# Reshaping a nanobody against an Actinomycetota phosphodiesterase

The nanobody covers a stretch of β-strands and neighbouring loops on a phosphodiesterase from Actinomycetota, a surface that mixes exposed hydrophobic side chains with charged ones. All structures and binding outcomes here are computed predictions, and none comes from an experiment.

Target sequence: MPDNPARSAQAATDLWSDVERSGYYPELMADALRAAIGSDDILAHVVHQETTIDDDMGIRRHVTVLVATPARLVVCHTDEHPPAEGHPYPHATTTTEVVPISRITSVALTTTVANPAAYVPGAACREATLVIGWGAVGHLDLEPASCGDENCEADHGYTGTMSADDLSLRVSEDGDGPAVVAQVLHFAGVVSEAASRART

Starting nanobody: QVQLVESGGGMVQPGGSLRLSCAASGFTSSNYIDSWVRRAPGKGPEWVSDINSDGSGIWYADSVKGRFTISRDNAKNTLYLQMNSLKPEDTALYYCARGEIGSYPIEYHWGQGTQVTVSS

Here is the predicted structure of the unmutated complex.
Amino acid sequence: MPDNPARSAQAATDLWSDVERSGYYPELMADALRAAIGSDDILAHVVHQETTIDDDMGIRRHVTVLVATPARLVVCHTDEHPPAEGHPYPHATTTTEVVPISRITSVALTTTVANPAAYVPGAACREATLVIGWGAVGHLDLEPASCGDENCEADHGYTGTMSADDLSLRVSEDGDGPAVVAQVLHFAGVVSEAASRART
Amino acid sequence: QVQLVESGGGMVQPGGSLRLSCAASGFTSSNYIDSWVRRAPGKGPEWVSDINSDGSGIWYADSVKGRFTISRDNAKNTLYLQMNSLKPEDTALYYCARGEIGSYPIEYHWGQGTQVTVSS
């Protein structure tokens, strides 16, 4: 169901305001997001920021923006990197992934509350973890197991690791603030509804 | 001439509390992000917490969530870090930093650090 124009315009305004407030490469993020969203209505978004520090005391910021439209899940992630060999300035890498809503296979939301005995209906969630899956294929990296003895002829089998193409985002009131937690909770509901509607 | 001066470090037993201060002077921008960063002996630096200039954004590292509280007093141009439930792992030289927003890459200014020692 399409939103009315006033609600759609407000949703876009809210997204751009949050991107601007991140304070880190907002024009870079905005260009990538506009390209990925196109003319679609914006149903929900999350802007999540993390800070790291290099061994040389360089403060690096990392921004993830999630956008849900009726047709798409947009995952946009920008990382700042220290200067590379031959490049005297820091650089930013922006990765934008656009996933058709019809490809979403699961939306998992884990919430944590403190002191459940004192829980009041409607109380704010202290922590939320959102996992959205859309890959049908896990990546299994196998390599021969060994005992380290080059003369050993025993078959030690294989050892491996498994990875998947999923989004995982953990936010907390204490670490990210209540507004970001609320965005994630709302986003999960919107994506779940959109994915359900896309099933025929 | 911009300056950040940390104070409030010292020695404390495990489970104790300290409040660090960072007094800022000489800055002209009203759009910035302040950070606490720490460096333990023999280890690389660790980001601790950020707060933006209007206080609407506050962030903490996992290692300090629920124990540390960042705040600011804009009338005094001072940044604070309230540290509770201190552990020996919190022993470090603590720095404040200010990143002025408006030029990219963001230019960071650093204090000289204040020592926090948590031991029996």

Numbering runs sequentially along each chain, not by an antibody scheme. Residues belong to the nanobody unless marked as the target's. Each design is compared with the parent sequence, meaning the best one so far.

## S30->G/P105->N/E107->S

What happens to binding with S30->G/P105->N/E107->S? It is predicted to stay roughly unchanged, so the parent sequence stands. Positions 30 and 107 have no stable partner before or after. In CDR3, P105 rests on target P90, whereas asparagine only grazes target Y25, and Y104 loses its packing on that tyrosine. The contacts don't explain why these losses cost so little.

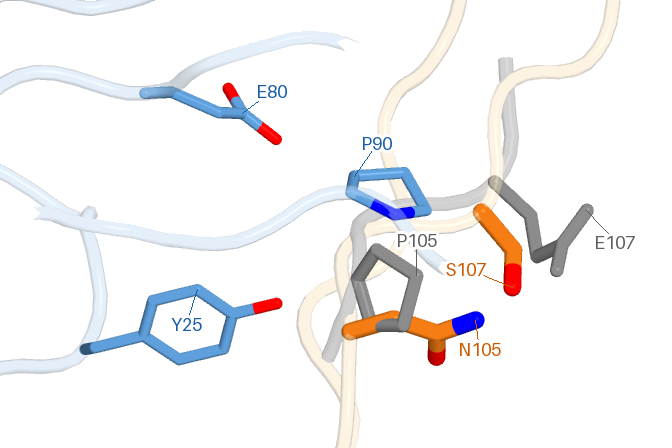
P105->N/E107->S near target Y25, E80 and P90, with old side chains gray, new ones orange and target residues blue. Dashes in these pictures mark polar contacts in a single prediction; the description keeps to bonds found in a majority of the models.

## I33->M/I101->L

Is I33->M/I101->L worth keeping? Yes, predicted binding improves, and both substitutions carry forward. In CDR1, methionine lies against target R61, as isoleucine does. In CDR3, leucine extends a light touch on target G23 to Y24. Side chains without β-branching may settle more easily here, though neither substitution can be credited alone.

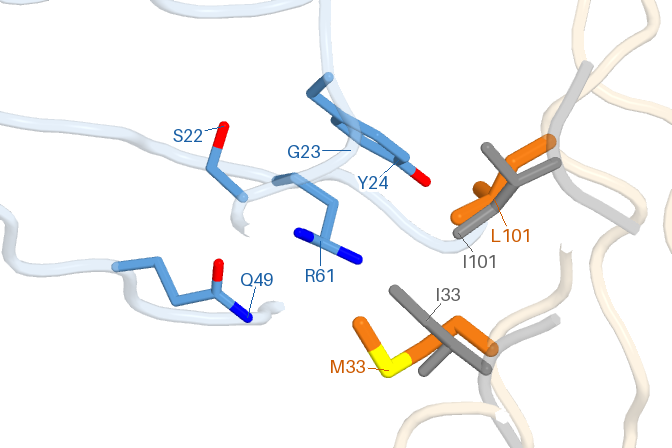
I33->M/I101->L beside target G23, Y24 and R61.

## W59->Q

Would you keep W59->Q or drop it? It hardly matters: modelled binding barely shifts, and the parent sequence stays. Glutamine preserves this CDR2 position's packing on target Q49 and adds hydrogen bonds to that residue's backbone and to target D176. However, W47 loses contact with target I53, which may offset them.

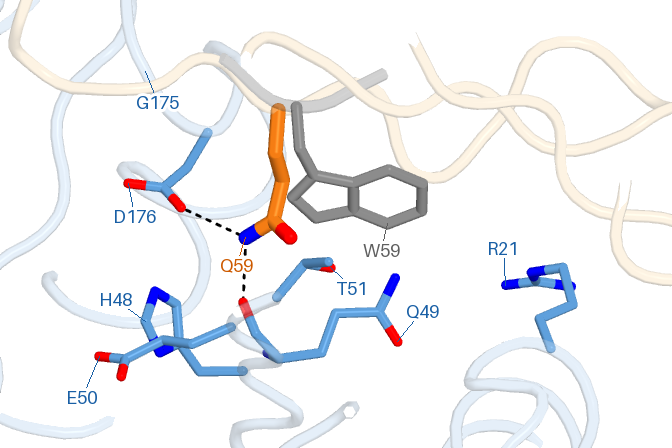
W59->Q among target Q49, E50 and D176.

## Y108->R

What's the verdict on Y108->R? Unfavourable, with much weaker predicted binding, so it is dropped. This CDR3 tyrosine rests on target I59 and hydrogen-bonds to target Y24. Arginine keeps the packing and bonds to the backbone of target I59 instead, but brings positive charge close to target R61. Repulsion is the likely cost.

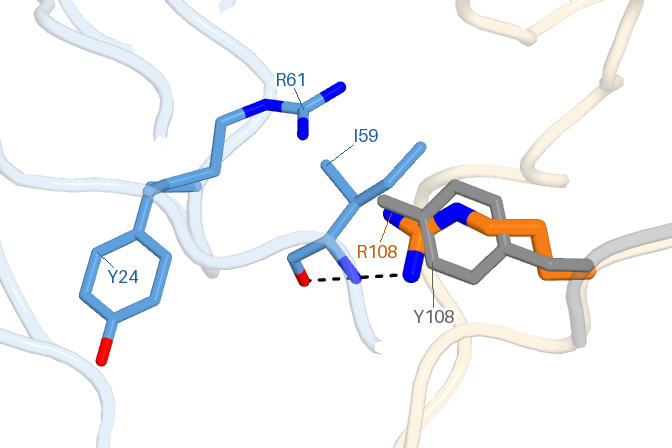
Y108->R beside target Y24, I59 and R61.

## W59->I

Is W59->I a neutral change? No, it is predicted to be beneficial, and it joins the parent sequence. Isoleucine contacts target E50 as well as Q49. Nearby, N52 gains a hydrogen bond to the backbone of target R21 and Y60 settles on target G175, although I106 leaves target Y24. The smaller hydrophobic side chain may let CDR2 sit closer.

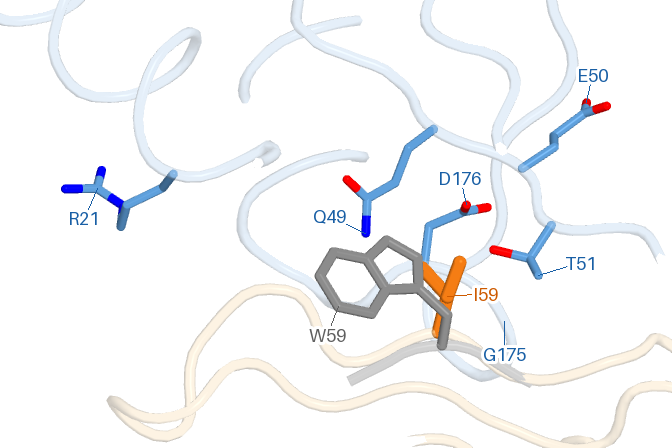
W59->I near target R21, Q49, E50 and G175.

## M33->Q/D54->E

What affinity change is expected for M33->Q/D54->E? None to speak of, and neither substitution is retained. Glutamine, similar in reach to methionine, also lies against target R61. In CDR2, either acid at position 54 only brushes target R21. N52 loses its hydrogen bond there at little apparent cost.

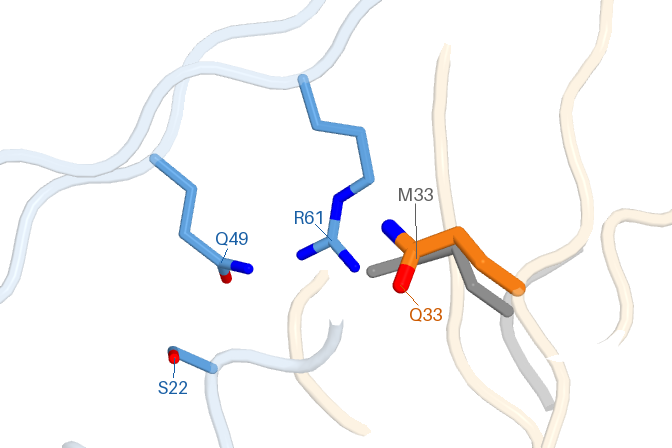
M33->Q beside target S22, Q49 and R61.

## D54->V/Y108->V

What happens if we go with D54->V/Y108->V? Computed binding gets much weaker, and the design is set aside. V54 loses the faint contact with target R21, V108 scarcely reaches target I59, and Y104 shifts from target Y25 to Y89. Losing the tyrosine's packing at 108 is a plausible cause, but it isn't tested alone.

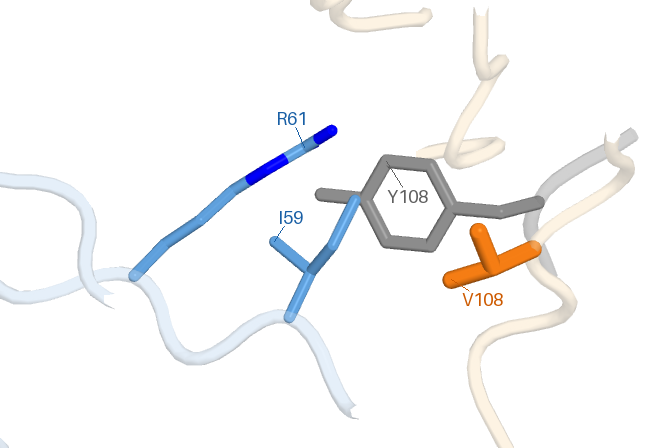
Y108->V beside target I59 and R61.

## I58->K/I59->W/Y108->D

Would I58->K/I59->W/Y108->D be worth adopting? Yes, predicted binding improves, making this the parent sequence. D108 still rests on target I59 and adds a salt bridge to target R61. The restored W59 contacts target Q49 and D176 rather than Q49 and E50, while position 58 still only skims target G175 and D176.

Target Y24 gains packing from M33 and L101 and a hydrogen bond from D50, though W47, N52 and Y60 give up some contacts. Charge pairing at 108 would fit arginine's poor showing there, but the gain belongs to the substitutions together.

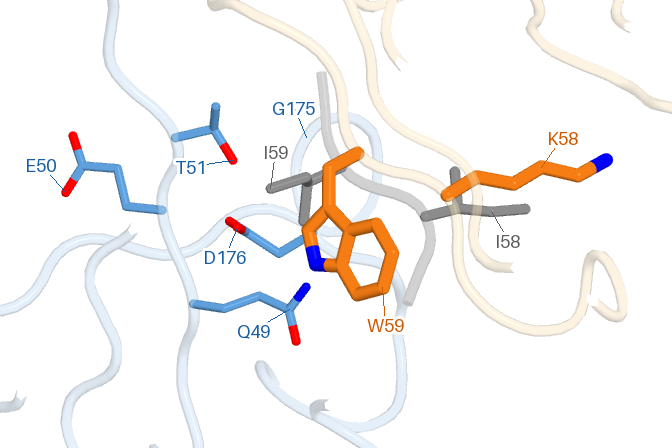
I58->K/I59->W near target Q49, E50, G175 and D176.

## M33->I/L101->I/P105->N

Should M33->I/L101->I/P105->N be kept or dropped? Drop it; modelled binding suffers. Both isoleucines lose the packing on target Y24, although I106 picks some up. N105 only brushes target P90, and Y104 comes off target Y25. Since P105->N is tolerated in an earlier design, the isoleucines seem the likelier cause.

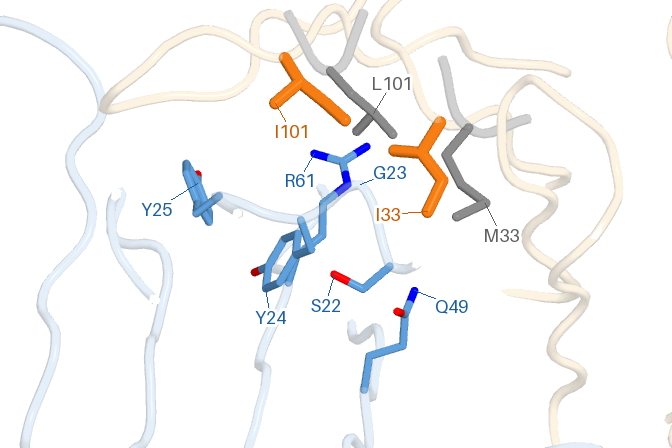
M33->I/L101->I around target G23, Y24, Q49 and R61.

## M33->I/K58->I/L101->I

What's the verdict on M33->I/K58->I/L101->I? Strongly unfavourable for predicted binding, so the parent sequence stands. Positions 33 and 101 again let go of target Y24, D50 loses its hydrogen bond to it, and W59 leaves target D176. Position 58 makes the same light contacts as before, so its share of the loss is unclear.

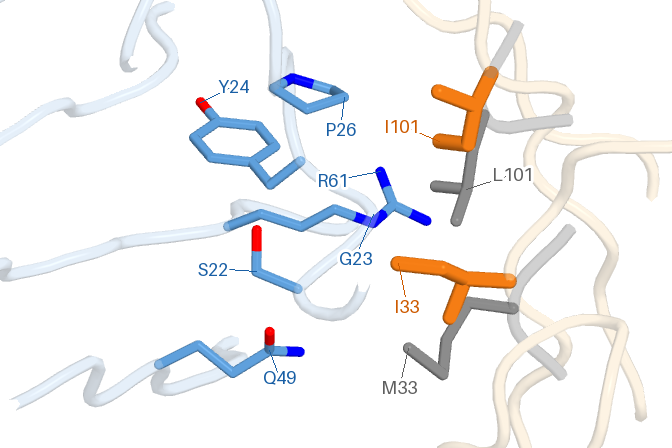
M33->I/L101->I near target S22, G23, Y24 and R61.

## S35->I/K58->F/W59->N

Is S35->I/K58->F/W59->N neutral for binding? No, it is predicted to be very detrimental and is discarded. In CDR1, I35 presses on target I59, which serine only grazes. F58 moves onto target G177, and N59 trades target Q49 and D176 for G175. Meanwhile M33, D50 and L101 all lose target Y24, which may outweigh the new packing.

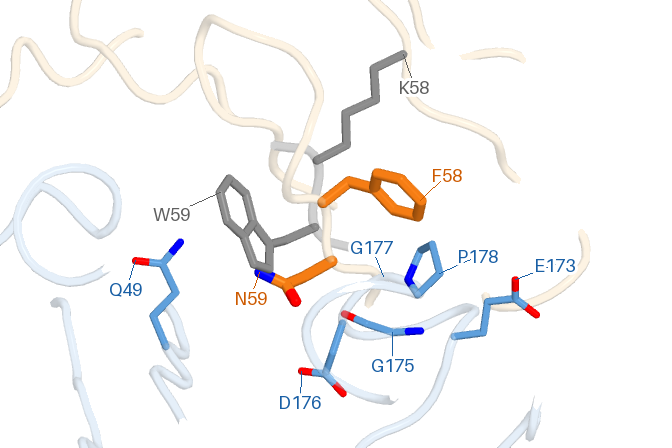
K58->F/W59->N beside target Q49, G175, D176 and G177.

## D50->E/I106->V/D108->N

What affinity change is expected for D50->E/I106->V/D108->N? A large decrease, so nothing carries forward. In CDR2, E50 swaps a hydrogen bond from target Y24 to Q49 and pairs with target R61. The shorter V106 no longer lies on target Y25 and R61, and neutral N108 loses the salt bridge and most of its contact with target I59. A salt bridge from position 50 apparently cannot make up for this.

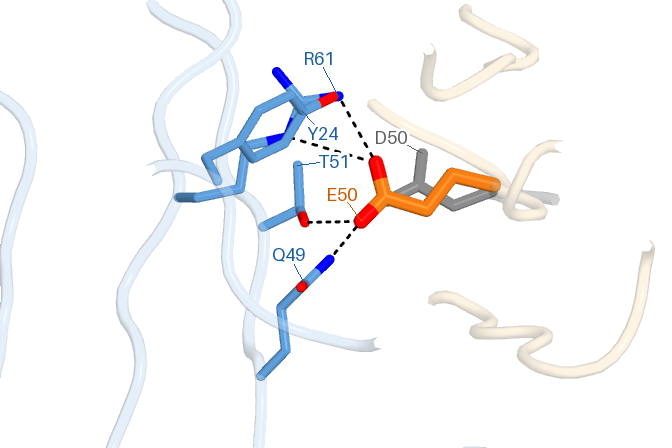
D50->E among target Y24, Q49, T51 and R61.

## A97->K/L101->I/I106->V

What does A97->K/L101->I/I106->V do to binding? It is predicted to get far weaker, and the design is dropped. No reliable bound arrangement emerges, so the new contacts are unknown. In the parent sequence, A97 of CDR3 just reaches target I59, and a long, charged lysine may not fit there, but the other substitutions could also contribute.

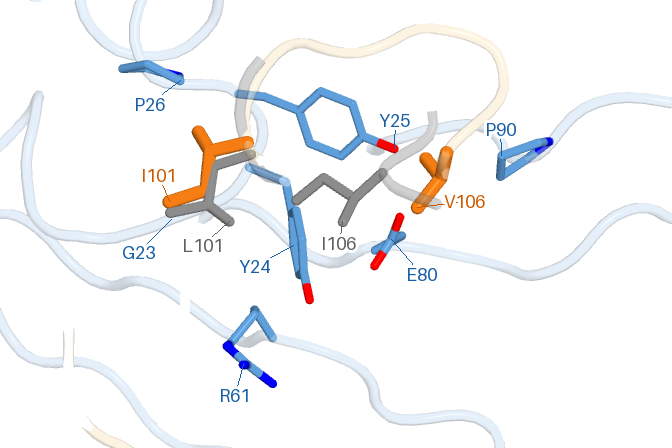
L101->I/I106->V with target G23, Y24, Y25 and R61.

## Y104->F/P105->L/D108->N

Is Y104->F/P105->L/D108->N worth keeping? No, computed binding declines sharply. L105 still meets target P90, but F104, lacking the hydroxyl, only skims target Y25. N108 stays on target I59 without the salt bridge. M33 and S35 now engage target R61, while M33 and D50 lose target Y24. The missing charge is again a suspect.

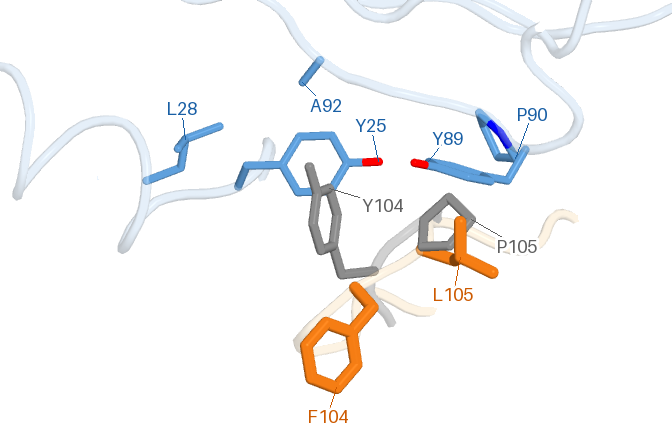
Y104->F/P105->L near target Y25, Y89 and P90.

## L101->F/I106->A

Would you keep L101->F/I106->A or drop it? Drop it; predicted binding suffers badly. Phenylalanine covers target G23 and Y24 as leucine does, but alanine loses the packing on target Y25 and R61. M33 and D50 also lose target Y24, suggesting that a gap at 106, extra bulk at 101, or both unsettle this patch.

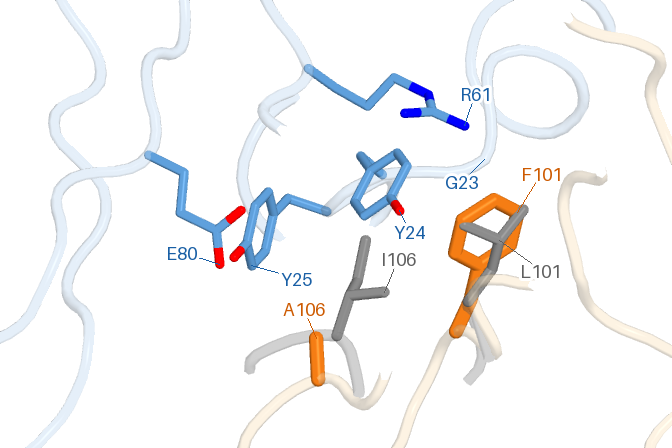
L101->F/I106->A beside target G23, Y24, Y25 and R61.

## What does this target want from a binder?

The best design carries I33->M/I58->K/I101->L/Y108->D. It is predicted to bind far better than the starting nanobody, with a confidently modelled interface.

Its sequence: QVQLVESGGGMVQPGGSLRLSCAASGFTSSNYMDSWVRRAPGKGPEWVSDINSDGSGKWYADSVKGRFTISRDNAKNTLYLQMNSLKPEDTALYYCARGELGSYPIEDHWGQGTQVTVSS

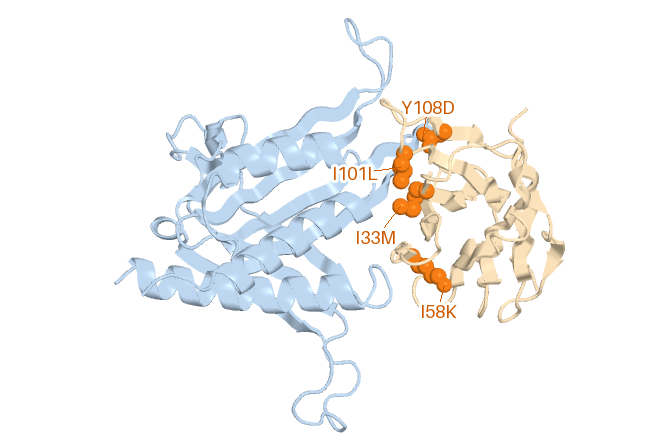
The final complex, with the target pale blue, the nanobody pale orange and side chains that differ from the start as orange spheres.

The predictions favour an aspartate at 108 facing target R61, with M33, L101 and the short acid D50 gathered around target Y24. Beside them, Y104 and the hydrophobic I106 cover target Y25, and P105 meets target P90. Most of these preferences are inferred from combined substitutions. Position 59, against target Q49, is more permissive: tryptophan and glutamine both serve, and isoleucine does better when tried alone.

The framework supplies contacts that no design tests directly. V37, P45, Y95 and W110 cover the hydrophobic patch of target I53, M57 and I59, while D62 pairs with target R170.

The predictions disfavour arginine at 108, along with combinations that neutralise D108, shrink I106 or return 33 and 101 to isoleucine. Extra contacts elsewhere do not rescue designs that break up the cluster around target Y24.